The target is a pectinesterase inhibitor domain-containing protein from Acorus.

Target sequence: MAADLRLVLGLLIVLSAIRSSSADARFIKNTCKQTETPDKCVALLESVKWSFNVTTVFGLTEIAVDLTKQKTAQVFSLVSTLRDQHSGEPIEEPLGQCAELYSNAVDSMQDAADNLGSHLYAEATKSVEDAMTAPDSCEAAFGHGLKSPVTKEDQIVSADMSVAYDLLDLLAS

Starting nanobody, numbered sequentially along the chain: QVQLQESGGGLVQPGGSLRLSCAASGSLTRKTTLGWYRQPPGKQREWVATINYSGFANYADSVKGRFAISRDNAKNTVYLQMNDLKPEDTAVYYCNAAAELEHSWGQGTQVTVSS

This is the structural model for those sequences.
Amino acid sequence: MAADLRLVLGLLIVLSAIRSSSADARFIKNTCKQTETPDKCVALLESVKWSFNVTTVFGLTEIAVDLTKQKTAQVFSLVSTLRDQHSGEPIEEPLGQCAELYSNAVDSMQDAADNLGSHLYAEATKSVEDAMTAPDSCEAAFGHGLKSPVTKEDQIVSADMSVAYDLLDLLAS
Amino acid sequence: QVQLQESGGGLVQPGGSLRLSCAASGSLTRKTTLGWYRQPPGKQREWVATINYSGFANYADSVKGRFAISRDNAKNTVYLQMNDLKPEDTAVYYCNAAAELEHSWGQGTQVTVSS
Repeated sequence: MAADLRLVLGLLIVLSAIRSSSADARFIKNTCKQTETPDKCVALLESVKWSFNVTTVFGLTEIAVDLTKQKTAQVFSLVSTLRDQHSGEPIEEPLGQCAELYSNAVDSMQDAADNLGSHLYAEATKSVEDAMTAPDSCEAAFGHGLKSPVTKEDQIVSADMSVAYDLLDLLAS
Repeated sequence: QVQLQESGGGLVQPGGSLRLSCAASGSLTRKTTLGWYRQPPGKQREWVATINYSGFANYADSVKGRFAISRDNAKNTVYLQMNDLKPEDTAVYYCNAAAELEHSWGQGTQVTVSS
């Protein structure tokens, strides 16, 4: 009787933990279905374990905006380093233009995070919209015959920004 | 697919002004950035200015204070007002529409700044 009760209680604790994790993953999946790119939304949010503890669209949006801000800052640092490494070469100038664009995007993503934290959803959405110019314009800055050394990074940032934009748009509606 | 058609290029003296226009056909979204790029003779294409749906504009350092980008979302048109033109502004100017790394380019319009 007592041994059977302890085994049953242990099983209930394990099953409860499994169901909680599955429900949290399902909440992420169901939220991301409302974006234009559900698979990229899931990939972004599931990249950090604390997303599975979040039960509101607001909380998932804060994670997406914060992760996107961090990635944007990382690409700013990368293009700045690459510009210094390619001094005197044809790609120095477009890398410098990318650094300027990404510096502005870092500021815009910070504004998005601040506006989101103040529940100013329309303002946060506009801030992400402003930031979205950077990956597109950086890629376009490399002229005919020049290959961008940051195409992959621009693609990741662009996808993350689009997910953040779509989640903010859900909150504003 | 977005199709772009530039106009307004020409020959102008140093210190003069020109206004470029670019009409877009097809679907633009609020994620679409419109922009102007230029290719000087014998050089690579370079960024001039970009503007998003809400009117947030960025400029290359070489044109700040002299050029102004604007867009009319009702007409799907982007403009480049070029003032205080210099010989180094001589180039083919290209219109660009970009969203989520999908780019469309116009065929270009020639701007020549010469005495």

Every structure and binding outcome here is a computational prediction, and none comes from an assay.

## Trial 1: Position 30

The binder takes tyrosine in place of Arg30, which only grazes the target's Glu129 and Tyr165. What this does to predicted binding is leave it about as is. Tyr30 rests against Tyr165 and binder Arg45 gains contacts, while binder Lys31 loses several, so gains and losses may cancel. The starting sequence remains the working design, on which each trial builds.

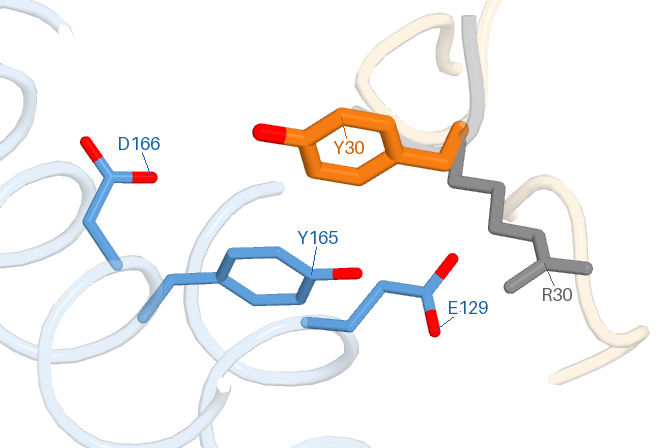
Tyrosine in place of Arg30, with the old side chain gray, the new one orange, and target Glu129, Tyr165 and Asp166 blue. Throughout, dashed lines are the polar contacts of just the one model drawn; only those that persist from model to model count as bonds in the text.

## Trial 2: Positions 52 and 98

Glutamine goes in place of Asn52, which hydrogen-bonds to target Asp130 and touches Thr133, and serine in place of Ala98, which lies against target Asp136. The likely effect is that binding gets much weaker. Ser98 keeps its contact, but the longer Gln52 trades Asp130 for the backbone of target Glu129. Losing the Asp130 bond may matter, though neither replacement is tested alone. Both are dropped.

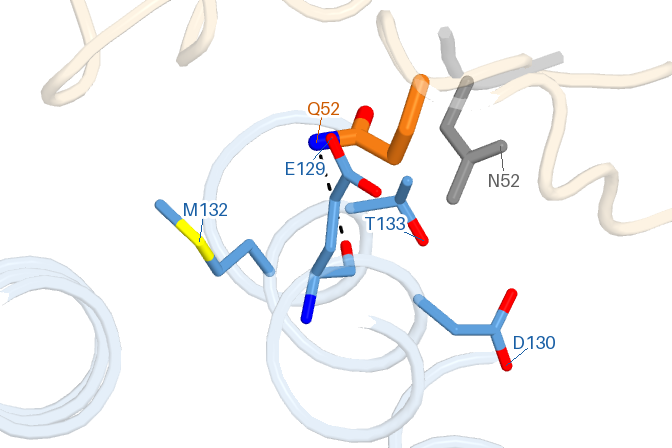
Glutamine in place of Asn52, beside target Glu129, Asp130 and Thr133.

## Trial 3: Positions 100 and 101

The binder takes alanine in place of Glu100 and histidine in place of Leu101. Both original residues make backbone hydrogen bonds to target Asp136. Glu100 also bonds to target Ser162, while Leu101 nestles among target Pro135, Asp136, Glu139, Asp154, Gln155 and Ser158. The variant's predicted affinity decreases sharply. Ala100 hardly reaches the target, and His101 contacts only Gln155. This CDR3 loop seems to lose its anchorage, and the pair is discarded.

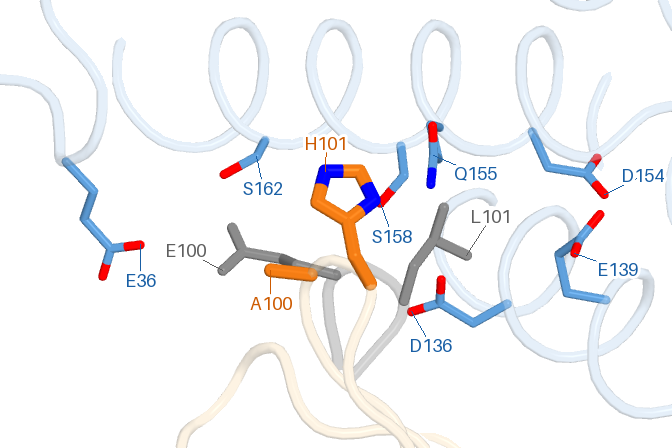
Alanine in place of Glu100 and histidine in place of Leu101, near target Asp136, Gln155 and Ser162.

## Trial 4: Positions 56 and 101

Tyrosine goes in place of both Phe56, which lies against target Asp130, and the binder's Leu101, seated between the target helices bearing Asp136 and Gln155. What the pair does to predicted binding is weaken it. Tyr56 keeps its contact. Tyr101 reaches target Lys40, Gln155 and Ala159, but the loop's backbone bonds to Asp136 disappear, suggesting that the ring fits the leucine's site poorly. Neither is kept.

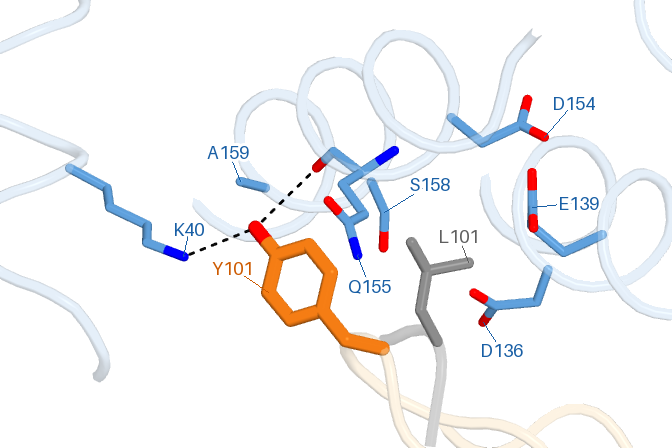
Tyrosine in place of Leu101, among target Lys40, Asp136, Gln155 and Ala159.

## Trial 5: Position 54

Isoleucine goes in place of Ser54, a CDR2 residue that hydrogen-bonds to target Glu129. The likely effect is that binding gets much weaker. Ile54 leans on target Lys126 instead, and the salt bridge from binder Lys64 to target Glu100 is lost. A small hydroxyl probably suits the Glu129 carboxylate in a way a branched hydrocarbon cannot. Serine stays.

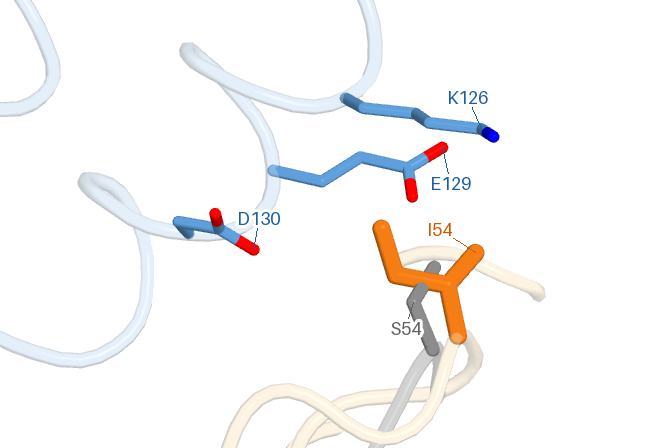
Isoleucine in place of Ser54, with target Lys126, Glu129 and Asp130.

## Trial 6: Positions 56 and 98

Arginine goes in place of both Phe56 and Ala98, which touch target Asp130 and Asp136 respectively. The variant's computed affinity decreases greatly. No reliable bound arrangement emerges, so contacts cannot explain the loss. Setting positive charges beside acidic residues is apparently not enough, and the working design is unchanged.

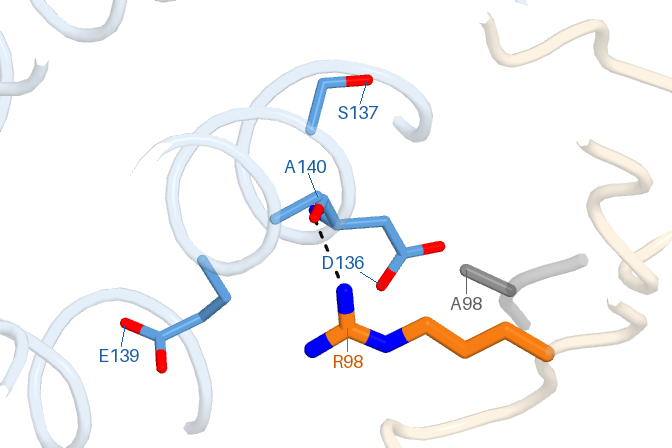
Arginine in place of Ala98, with target Asp136, Ser137, Glu139 and Ala140.

## Trial 7: Position 98

Arginine in place of Ala98, next to target Asp136, is now the only replacement. What it does to predicted binding is weaken it severely. The binder again cannot be placed with confidence. This replacement suffices for a large loss, perhaps because the space that holds a methyl group cannot take a long side chain. Alanine stays.

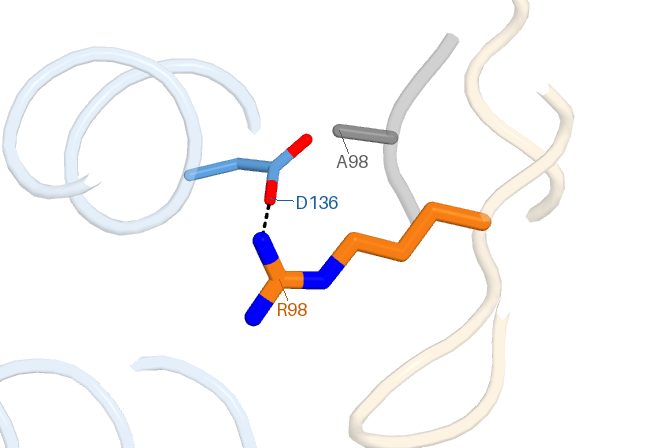
Arginine in place of Ala98, beside target Asp136.

## Trial 8: Position 101

The binder takes threonine in place of Leu101, whose target contacts stretch from Pro135 on one helix to Ser158 on another. The likely effect is that binding gets weaker. Thr101 keeps the backbone bond to target Asp136 but no longer packs against Pro135, Asp136 or Ser158. Leucine's larger nonpolar side chain probably fills the site better, and it is retained.

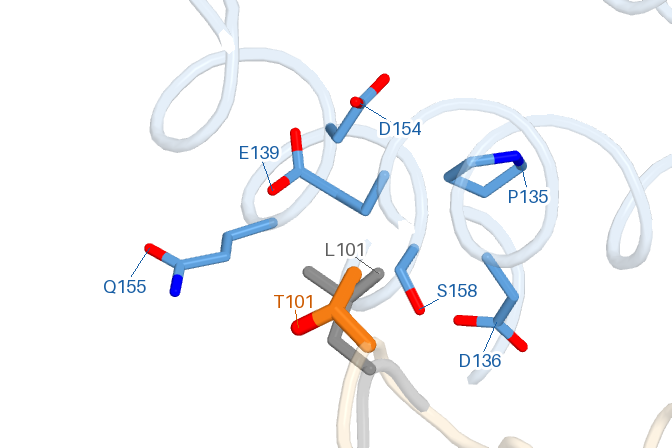
Threonine in place of Leu101, among target Pro135, Glu139, Asp154 and Gln155.

## Trial 9: Positions 33 and 54

Proline goes in place of Thr33, which touches target Thr133, and threonine in place of Ser54, the partner of target Glu129. The variant's predicted affinity decreases steeply. The modelled complex is too uncertain to give contacts. Proline could distort the backbone, or threonine's extra methyl could crowd its site. Both are set aside.

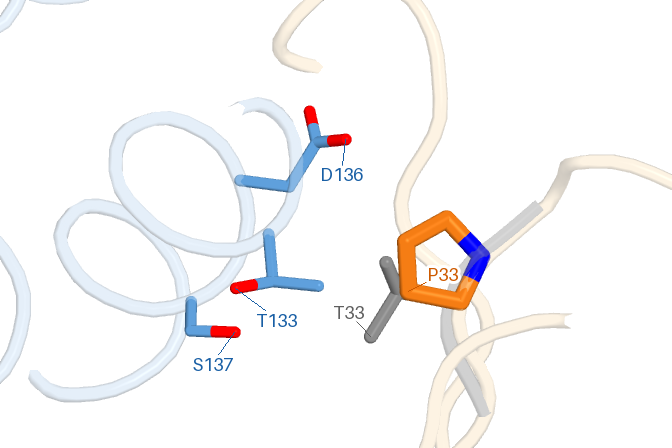
Proline in place of Thr33, overlaid on the working design's pose, with target Thr133, Asp136 and Ser137.

## Trial 10: Positions 54 and 98

Methionine goes in place of Ser54, bonded to target Glu129, and glycine in place of Ala98, resting on target Asp136. What the pair does to modelled binding is weaken it greatly. Both new residues merely brush the target. Losing a hydrogen bond and a close methyl contact could each contribute, and neither replacement is kept.

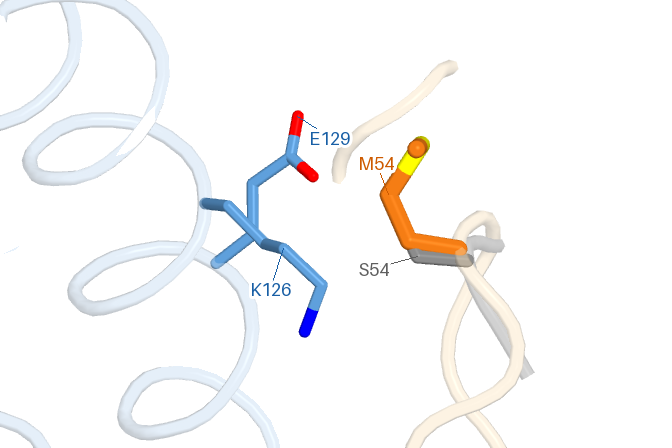
Methionine in place of Ser54, near target Lys126 and Glu129.

## Trial 11: Positions 56 and 103

Leucine goes in place of Phe56, against target Asp130, and glycine in place of His103, against target Asp136 and Ala140. The likely effect is that binding gets weaker. Leu56 still meets Asp130, whereas Gly103 has no lasting contact. The missing side chain may outweigh a new salt bridge from binder Arg30 to target Glu129. The pair is dropped.

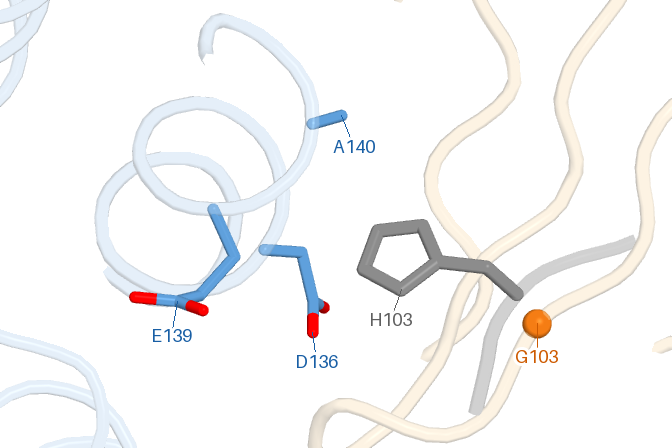
Glycine in place of His103, with target Asp136, Glu139 and Ala140.

## Trial 12: Position 54

Glutamine goes in place of Ser54, which hydrogen-bonds to target Glu129. The variant's expected affinity decreases sharply. Like isoleucine, Gln54 lies against target Lys126 and makes no bond to Glu129. Polarity alone seems insufficient, and serine's short reach probably matters too. Ser54 remains.

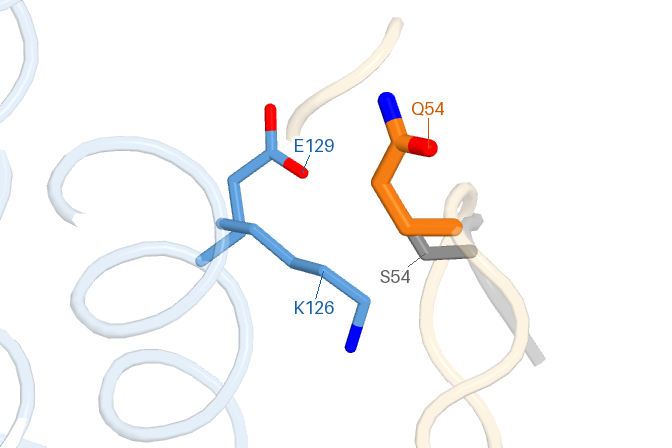
Glutamine in place of Ser54, near target Lys126 and Glu129.

## Trial 13: Positions 56 and 103

Lysine goes in place of Phe56, which touches target Asp130, and glutamine in place of His103, which touches target Asp136 and Ala140. What the pair does to predicted binding is strengthen it. Gln103 hydrogen-bonds to the Asp136 backbone, while Lys56 lies against Asp130 without a salt bridge. Binder Thr33 gains a bond to target Thr133, and the backbone at binder Tyr53 and Ser54 bonds to target Glu129. The added bonds and a positive charge near an acidic surface may both help. Both replacements enter the working design.

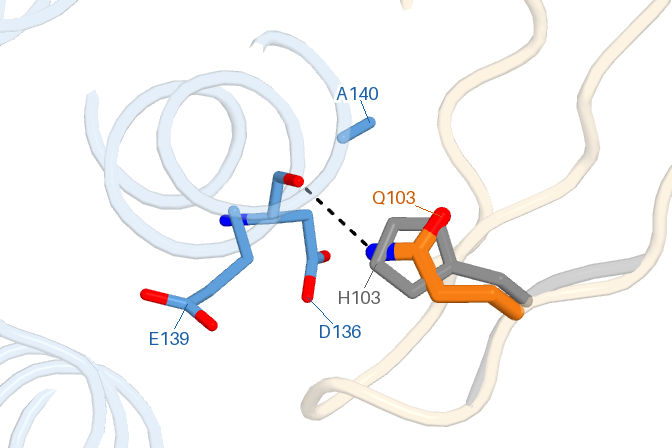
Glutamine in place of His103, with target Asp136, Glu139 and Ala140.

## Trial 14: Positions 54 and 100

The binder takes lysine in place of Ser54, which contacts target Lys126 and Glu129, and leucine in place of Glu100, which bonds to target Asp136 and Ser162. The likely effect is that binding gets much weaker. Lys54 touches Glu129 without bonding to it, despite their opposite charges, and Leu100 keeps only the backbone bond to Asp136. The lost hydrogen bonds are a plausible cause. Neither replacement is kept.

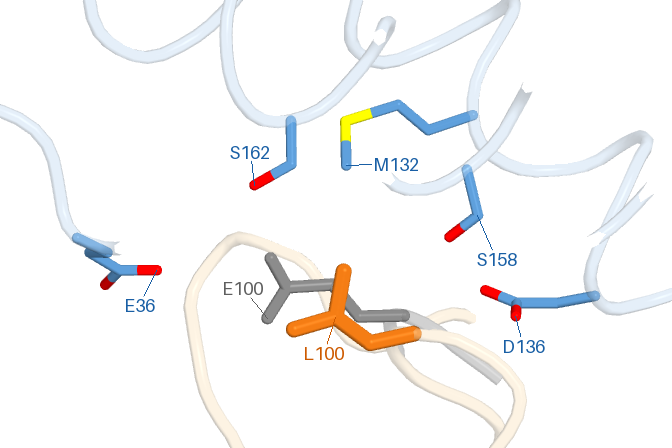
Leucine in place of Glu100, near target Glu36, Asp136 and Ser162.

## Trial 15: Positions 33 and 100

Serine goes in place of Thr33, now bonded to target Thr133, and glycine in place of the binder's Glu100, which bonds to target Asp136 and Ser162 but sits close to target Glu36. The variant's predicted affinity increases. Ser33 simply touches Thr133 and Gly100 makes little contact, so new bonds do not explain the gain. Relief of repulsion from Glu36 may contribute, but alanine and leucine also remove that charge, in pairs that fare badly. Neither replacement can be credited alone, and both join the working design.

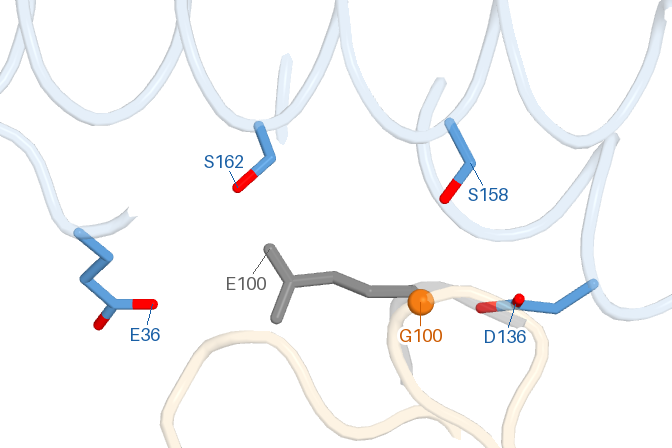
Glycine in place of Glu100, near target Glu36, Asp136, Ser158 and Ser162.

## Trial 16: Position 33

Glutamate goes in place of Ser33, which rests against target Thr133. What this does to predicted binding is weaken it drastically. There is no trustworthy bound structure to inspect, but a longer, negative side chain may be crowded here or repelled by target Asp136. Serine stays.

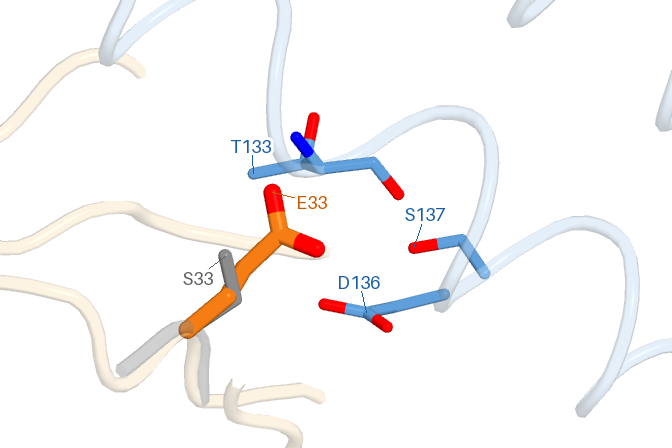
Glutamate in place of Ser33, overlaid on the working design's pose, with target Thr133, Asp136 and Ser137.

## Trial 17: Positions 30 and 54

Serine goes in place of Arg30, which skims target Glu129 and Tyr165, and aspartate in place of Ser54, which touches target Lys126 and bonds to Glu129. The likely effect is that binding gets much weaker. Ser30 bonds to Tyr165, and binder Lys56 gains a salt bridge with target Asp130. Asp54 keeps the backbone bond to Glu129 but swaps the side-chain bond for a like charge, which probably outweighs those gains. Both are dropped.

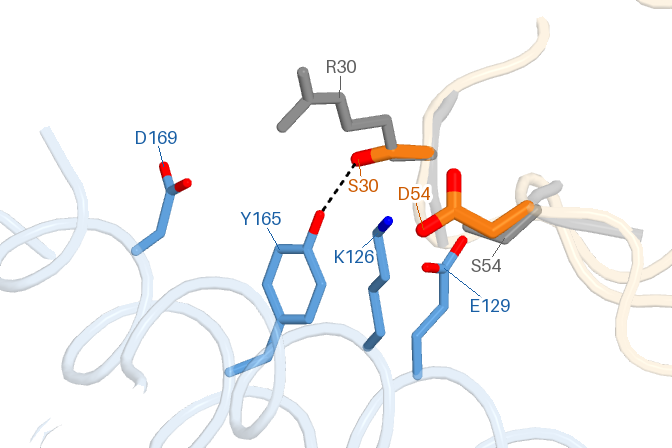
Serine in place of Arg30 and aspartate in place of Ser54, with target Lys126, Glu129 and Tyr165.

## Trial 18: Position 52

Serine goes in place of Asn52, which touches target Glu129 and hydrogen-bonds to Asp130. The variant's computed affinity increases. Ser52 keeps the Asp130 bond, and binder Arg30 now forms a salt bridge with Glu129 and a hydrogen bond to target Tyr165, although binder Trp47, Tyr53 and Ser54 lose backbone bonds. The smaller side chain may let the loops settle more favorably. Ser52 joins the working design.

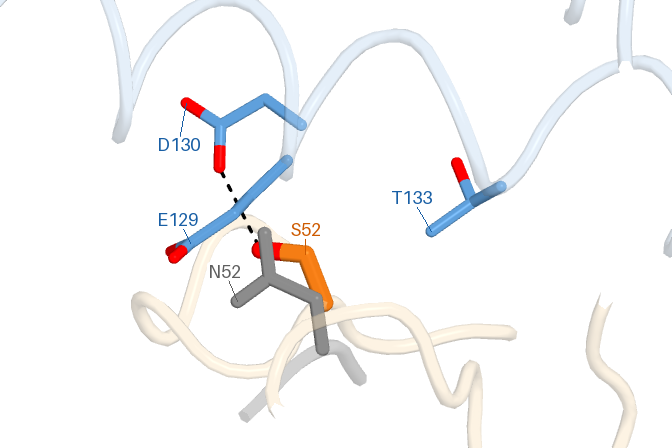
Serine in place of Asn52, beside target Glu129, Asp130 and Thr133.

## What the target wants

The best design overall carries serine in place of Thr33 and of Asn52, lysine in place of Phe56, glycine in place of Glu100 and glutamine in place of His103. It is predicted to bind far better than the start, through a confidently modelled interface.

Final sequence: QVQLQESGGGLVQPGGSLRLSCAASGSLTRKTSLGWYRQPPGKQREWVATISYSGKANYADSVKGRFAISRDNAKNTVYLQMNDLKPEDTAVYYCNAAAGLEQSWGQGTQVTVSS

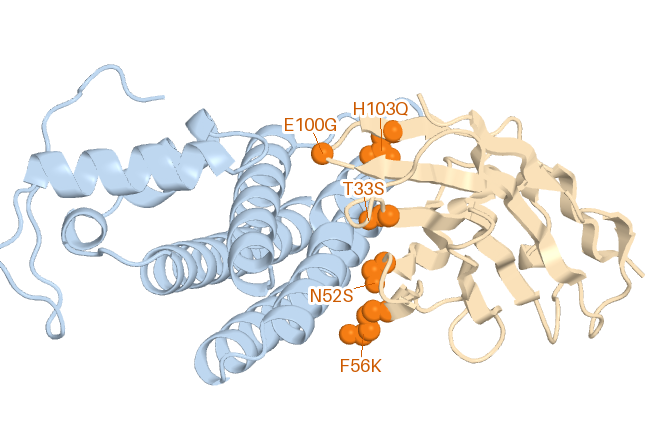
The whole final complex, with the target pale blue, the binder pale orange and the side chains that differ from the start as orange spheres.

On this largely helical, acidic surface, the predictions favor small binder residues at close contacts: Ser54 and Ser52 to hydrogen-bond with target Glu129 and Asp130, Ser33 against target Thr133, and Ala98 against target Asp136. They favor leucine at binder position 101 to fill the space between helices. Lys56 with Gln103, and Ser33 with Gly100, are supported only as pairs.

The modelled interface also rests on unchanged binder residues. Arg30 forms a salt bridge with target Glu129, Lys31 with target Glu36 and Asp166, and Lys64 with target Glu100, while the framework's Tyr37, Trp47 and Trp105 supply aromatic packing.

The predictions disfavor every tested variant that replaces Ser54, Ala98 or Leu101 in the binder, as well as glutamate at position 33. In these positions they favor a side chain that fits over one that merely offers an opposite charge.